# Minibinder substitutions against a RelE/ParE family toxin

The target is a type II toxin-antitoxin system RelE/ParE family toxin from Campylobacterales.

Target sequence: MFDVQTLNEQVDNQIKELPVSLRAKFLSNMELLAEFGNKLGEPYVSAFGDGLFELRAKGKEGIARGFFTFQKDKIVIIFHCFIKKSQKTPRNELQKARKILSQIKGGK

Starting binder sequence: MNEDEKLEVFDEFVEWLREQGVSKTEAVELAQKFSEIIDVYSEMTKEEMLEKLKEQYEKYEEENQ

Folding the sequences together gives this model.
Amino acid sequence: MFDVQTLNEQVDNQIKELPVSLRAKFLSNMELLAEFGNKLGEPYVSAFGDGLFELRAKGKEGIARGFFTFQKDKIVIIFHCFIKKSQKTPRNELQKARKILSQIKGGK
Amino acid sequence: MNEDEKLEVFDEFVEWLREQGVSKTEAVELAQKFSEIIDVYSEMTKEEMLEKLKEQYEKYEEENQ
């Protein structure tokens, strides 16, 4: 079973601030991610390459997306969470995610 | 079908499987497996995809009974 964590309090707040139905579904899908790890695939997870993944959840209010990466020892770090505004992940959200991921990989 | 509709269909199918006595873990595994078989039909409505998924389960159950 994988240990699903958030990067920091900012990400905790991003999730807490999701609308009620959407937050419940995102948390439920985090449990699926903990259970399946790298075996959880579409439509719950998309892979963007270079260790970048996106967890998705649909609630009454729309879709939440959470960028995450795998760490050693069956750890998953969710490091950015936002509500979908368009069918595709926006370029600015991808740029933010790539920057945060590089900081995670570059840190000790 | 778009990403929103696919998620909704999966949630509905998983719930339906749970009502049939399938564990949550197996229900998610089956939903992912069966969707690969029918994903080429992305022009389907949600109702059509849900019916196709249920048909796949009934076929699967027959083969394993």

All structures and binding outcomes described here are computed predictions, not laboratory measurements.

## K24R

The starting design serves as the current lead, and its Lys24, in helix 2, rests against target Leu32. With arginine in this position, predicted affinity is essentially unchanged. Arg24 keeps the leucine contact and adds a salt bridge to target Glu31 and a hydrogen bond to the backbone of target Ser28. These polar bonds may only repay the cost of displacing water and ordering a flexible side chain. Lys24 stays.

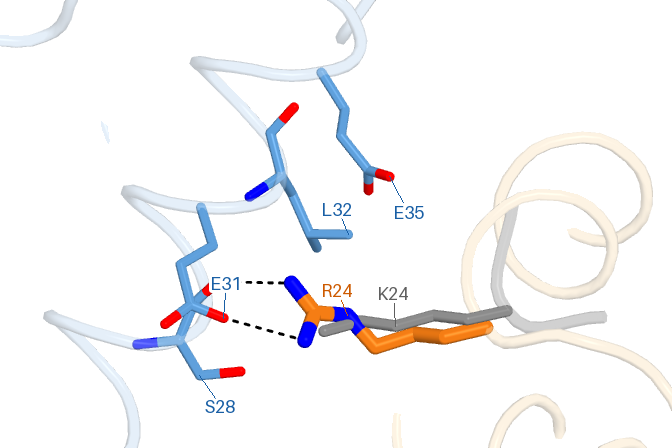
K24R beside target Ser28, Glu31 and Leu32, with the old side chain in gray, the new one in orange and target residues in blue. Here and below, any dashes link polar atoms that lie close in one sampled model; some don't hold up in repeat predictions, and the text doesn't count them.

## N2D

Binder Asn2 lies in the loop before helix 1 and touches target Gln87. Changing it to aspartate leaves predicted affinity about where it was. Asp2 forms a hydrogen bond with the same glutamine, but a bond from a potentially mobile chain end is probably worth little. The substitution is not carried forward.

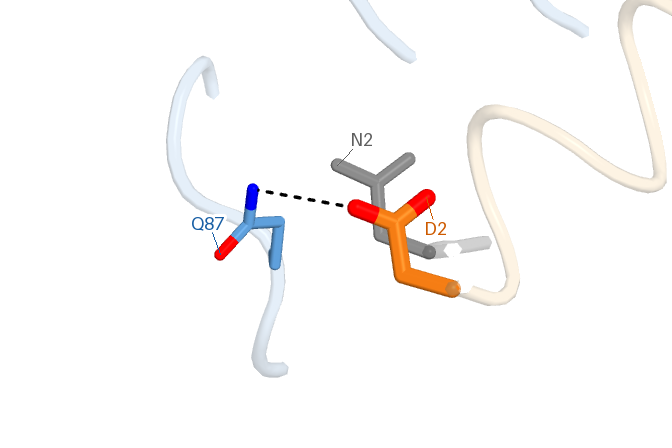
N2D next to target Gln87.

## K6V

This mutant places valine in helix 1 instead of Lys6, which only grazes target Pro43. Predicted affinity decreases. The binder adopts a different pose, in which Val6 meets target Val20. A short, branched side chain may offer too little reach at the original site or suit the helix poorly, although the rearrangement makes the cause hard to isolate. The current lead is retained.

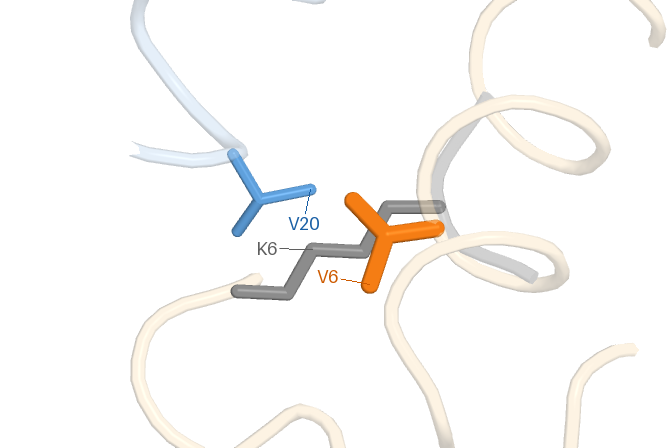
K6V with target Val20, showing the old binder superimposed on the mutant's pose.

## E8Y

Glu8, in binder helix 1, lies against target Lys58. Tyrosine here makes no appreciable difference to predicted affinity. Tyr8 leans on the same lysine, while binder Asp4 switches its salt bridge from target Lys84 to Lys58 and binder Lys24 loses touch with target Leu32. The contacts seem to be redistributed without net benefit, and Glu8 remains.

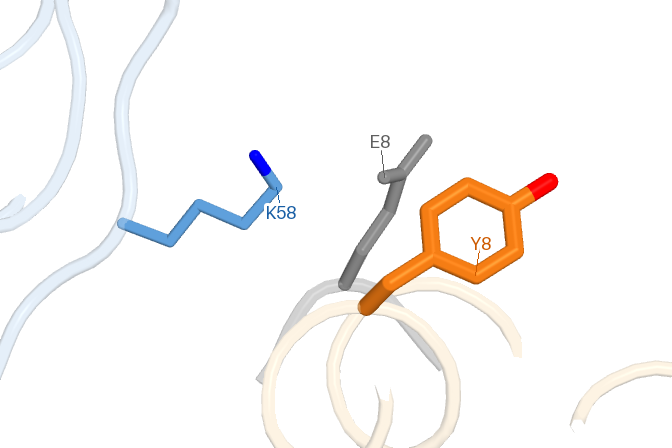
E8Y alongside target Lys58.

## F10R

Arginine replaces Phe10, a helix 1 residue whose ring sits against target Pro43 and Tyr44. Predicted affinity decreases sharply. The mutant cannot be placed reliably on the target, so its contacts are unknown. A likely explanation is that this nonpolar patch suits an aromatic ring and offers little compensation for burying a charge. Phe10 is kept.

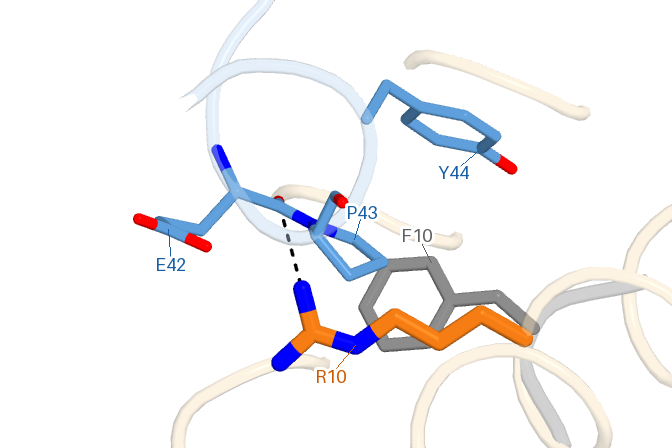
F10R with target Glu42, Pro43 and Tyr44.

## T25Q

In binder helix 2, Thr25 hydrogen-bonds to target Glu35 and also touches target Phe36. Predicted affinity holds roughly steady when it becomes glutamine. Gln25 still contacts both residues but lacks the hydrogen bond, which suggests that this bond contributes little. The current lead keeps its threonine.

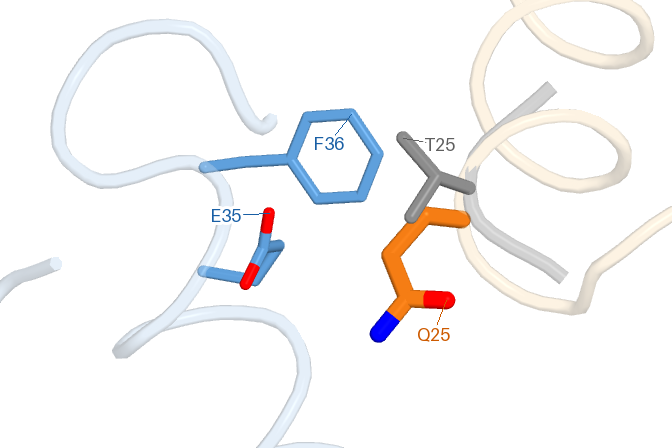
T25Q near target Glu35 and Phe36.

## Q32N

Gln32, in binder helix 2, lies against Gly41 in a target loop and hydrogen-bonds to its backbone. Shortening it to asparagine produces a large decrease in predicted affinity. Asn32 loses the bond and only skims target Lys39 through Glu42 and Tyr44. Binder Leu7 gains contacts with target Arg56 and Ala57, without making up the loss. Because the amide group is preserved, insufficient reach is the probable cause. The mutant is set aside.

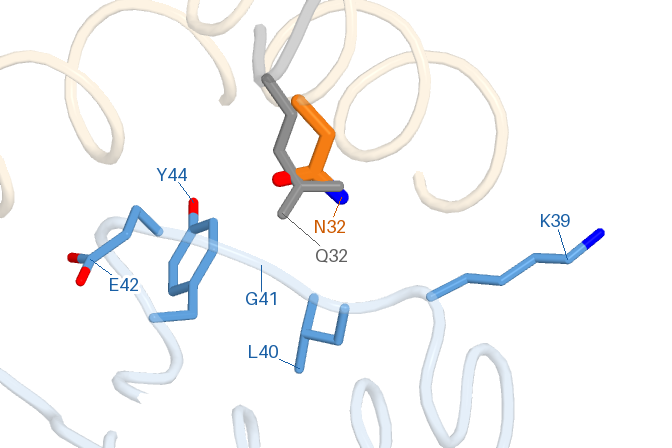
Q32N facing target Lys39, Leu40, Gly41, Glu42 and Tyr44.

## D11Q

Binder Asp11, in helix 1, forms a salt bridge with target Lys25. With neutral glutamine in its place, predicted affinity decreases. Gln11 hydrogen-bonds to target Asn29 and the backbone of target Lys58, and binder Leu7 and Lys24 also pick up contacts. However, the original salt bridge is gone, as is the bond from binder Gln32 to target Gly41. Those losses appear to outweigh the gains, and Asp11 stays.

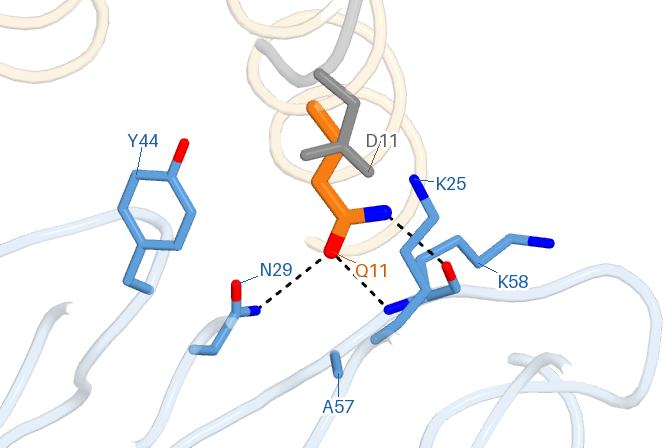
D11Q among target Lys25, Asn29 and Lys58.

## K6Y

Tyrosine now takes the place of Lys6, the helix 1 residue that brushes target Pro43. Predicted affinity increases, and this mutant becomes the current lead. Tyr6 settles against the proline and hydrogen-bonds to target Glu42. Its ring plausibly covers Pro43 better than a flexible lysine does, while supplying the reach and hydroxyl group that valine lacks.

Neighboring contacts adjust too. Binder Leu7 gains contact with target Arg56, and binder Gln32 with target Tyr44. Binder Phe10 parts from that tyrosine, and binder Asp4 loses its salt bridge to target Lys84.

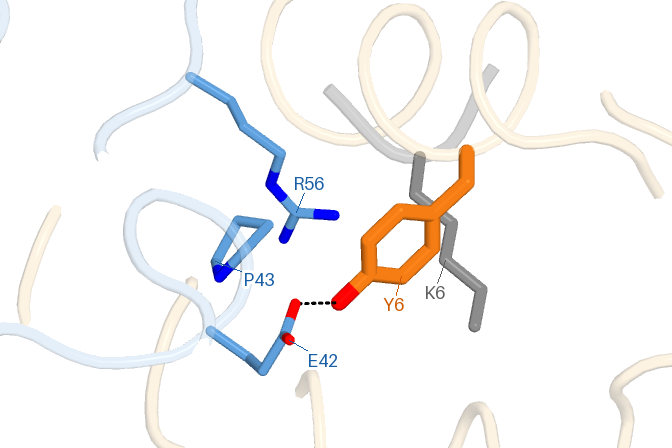
K6Y with target Glu42, Pro43 and Arg56.

## A31M

In the current lead, which now carries K6Y, Ala31 of helix 2 makes only glancing contact with target Pro43 and Tyr44. Enlarging it to methionine greatly decreases predicted affinity. The binder docks differently, and Met31 finds no consistent partner on the target. There may be too little room for a bulky side chain in the original arrangement. Ala31 is retained.

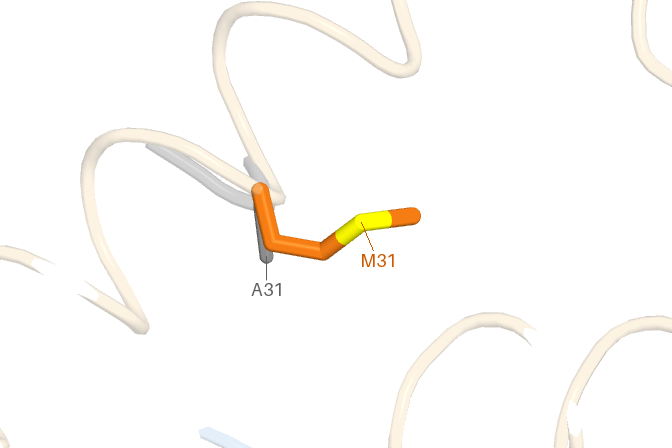
A31M, with the old binder overlaid on the mutant's pose and no target residue near enough to be drawn.

## E3K

Binder Glu3, at the start of helix 1, forms salt bridges with target Arg56 and Arg65 and touches target Ile63, though it also sits near the negative charge of target Glu54. On reversing its charge with lysine, predicted affinity decreases steeply. Lys3 pairs with target Glu42 but lies close to the positive Arg56, and binder Tyr6 loses its hydrogen bond to Glu42. Trading attraction to the arginines for repulsion probably accounts for much of the loss. The substitution is dropped.

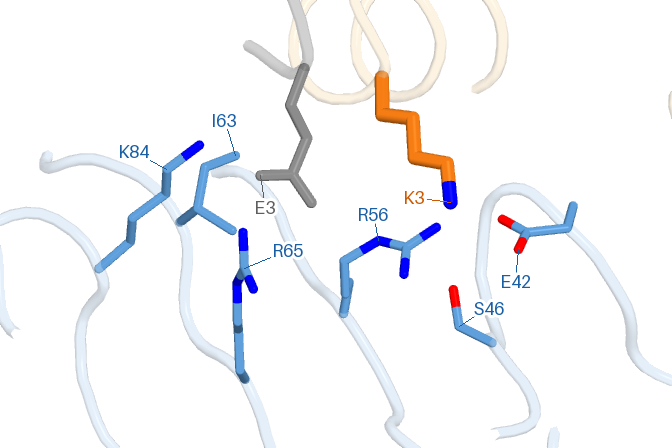
E3K amid target Glu42, Arg56, Ile63 and Arg65.

## E3D

Aspartate at the same binder position preserves the charge with which Glu3 engages target Arg56 and Arg65, on a side chain one carbon shorter. The result is a large decrease in predicted affinity. Asp3 keeps the salt bridge to Arg65 but no longer engages target Arg56 or Ile63. Negative charge alone thus seems insufficient without the length to span this site. Glu3 remains.

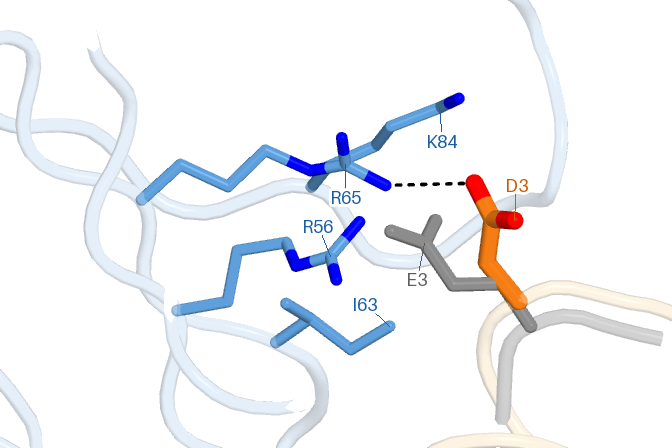
E3D with target Arg56, Ile63, Arg65 and Lys84.

## D4P

Asp4, early in helix 1 of the current lead, contacts target Lys58 and Ile63. Predicted affinity decreases greatly when proline replaces it. No dependable binding arrangement emerges, so contacts cannot explain the result. Proline's rigid ring might disturb the turn that positions binder Glu3, and removing an acid near target lysines could also matter. Asp4 is kept.

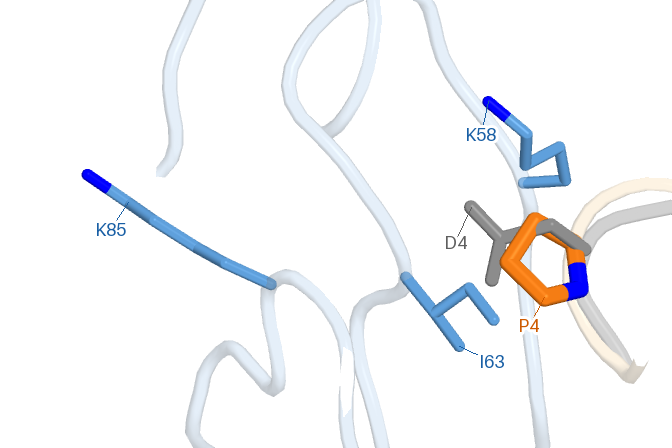
D4P superimposed on the earlier design's pose, beside target Lys58, Ile63 and Lys85.

## E3G

Glycine removes the side chain of binder Glu3, which reaches target Arg56, Arg65 and Ile63. This strongly decreases predicted affinity. Gly3 has no persistent contact with the target, and the binder shifts, separating its Asp4, Tyr6 and Leu7 from their respective interactions with target Lys58, Glu42 and Arg56. Taken with the lysine and aspartate mutants, this suggests that glutamate anchors helix 1 through both charge and length. The current lead is unchanged.

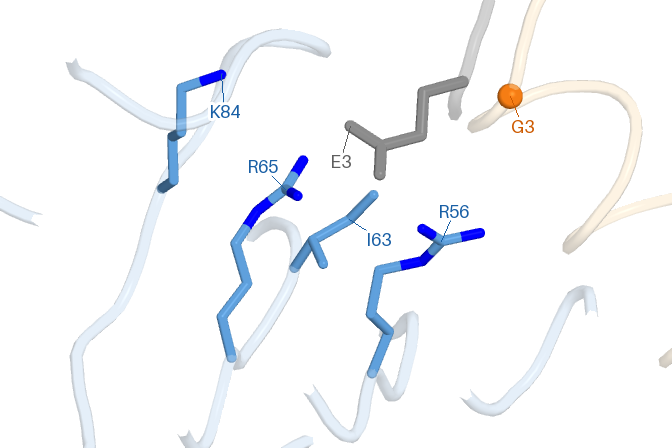
E3G near target Arg56, Ile63, Arg65 and Lys84.

## Q32V

In the current lead, Gln32 of helix 2 touches target Leu40 and Tyr44 and hydrogen-bonds to the backbone of target Gly41. Substituting valine decreases predicted affinity. Val32 retains only the Tyr44 contact. Its nonpolar surface may suit that ring, but like asparagine it appears too short to engage the loop. Valine is not adopted.

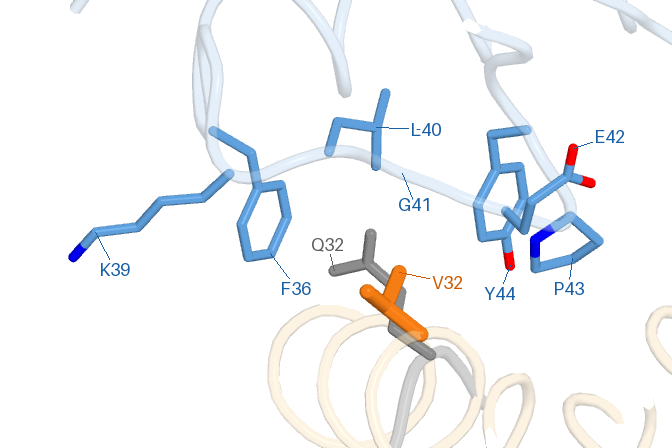
Q32V opposite target Leu40, Gly41 and Tyr44.

## Q32M

This mutant exchanges binder Gln32, with its contacts to target Leu40, Gly41 and Tyr44, for methionine. Predicted affinity increases, making it the current lead. Met32 gives up the backbone hydrogen bond but nestles against all of those residues and target Phe36 as well. Methionine has the reach that asparagine and valine lack, and its nonpolar end probably matches these largely hydrophobic surroundings better than glutamine's amide.

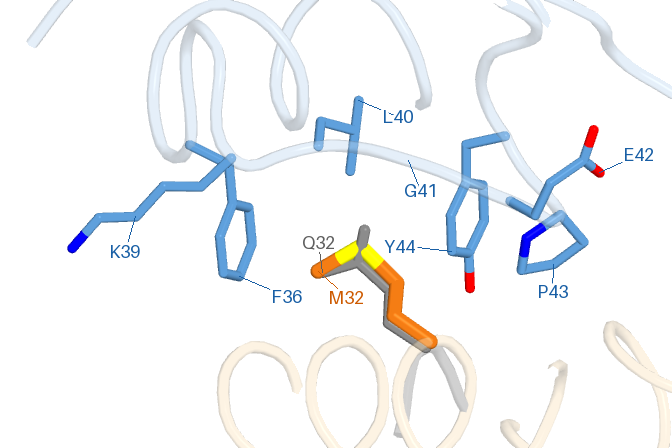
Q32M with target Phe36, Leu40, Gly41 and Tyr44.

## K6Y+Q32M

The best design overall carries K6Y+Q32M. Its predicted affinity is far higher than that of the starting binder, and its interface is modelled with confidence.

Final binder sequence: MNEDEYLEVFDEFVEWLREQGVSKTEAVELAMKFSEIIDVYSEMTKEEMLEKLKEQYEKYEEENQ

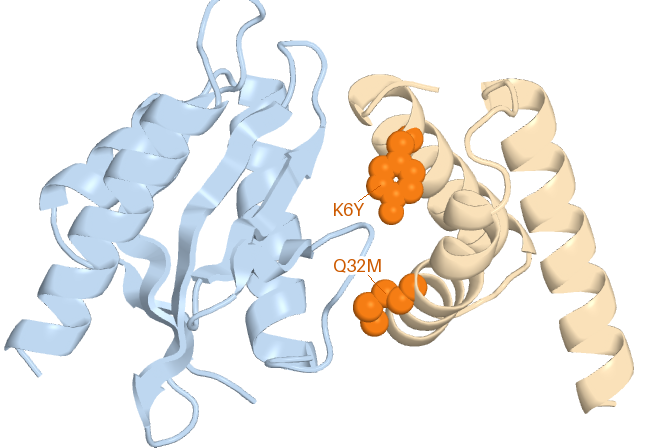
The whole final complex, with the target in pale blue, the binder in pale orange and the K6Y+Q32M side chains as orange spheres.

## What the target wants from a binder

On binder helix 1, the predictions favor acids facing the target's basic residues. Position 3 needs glutamate, which in the final design bridges to target Arg56, Arg65 and Lys84. Binder Asp4 and Asp11 pair with target Lys58 and Lys25, respectively. Aromatic rings at binder positions 6 and 10 cover target Pro43, with Tyr6 also bonding to target Glu42, while binder Leu7 lies among target Pro43, Arg56, Lys58 and Ile63.

On helix 2, the predictions favor a long, flexible, nonpolar side chain at position 32, reaching target Phe36, Leu40, Gly41 and Tyr44, and a small residue at position 31. Binder Val28 contacts target Leu32, Phe36 and Tyr44, although neither it nor Leu7 is tested by substitution.

The changes to avoid, according to the predictions, are shorter side chains at binder positions 3 and 32, positive charge at 3 or 10, proline at 4, valine at 6, a neutral amide at 11 and bulk at 31. Positions 2, 8, 24 and 25 tolerate the substitutions tried without benefiting from them, so an extra hydrogen bond or salt bridge does not by itself increase predicted affinity.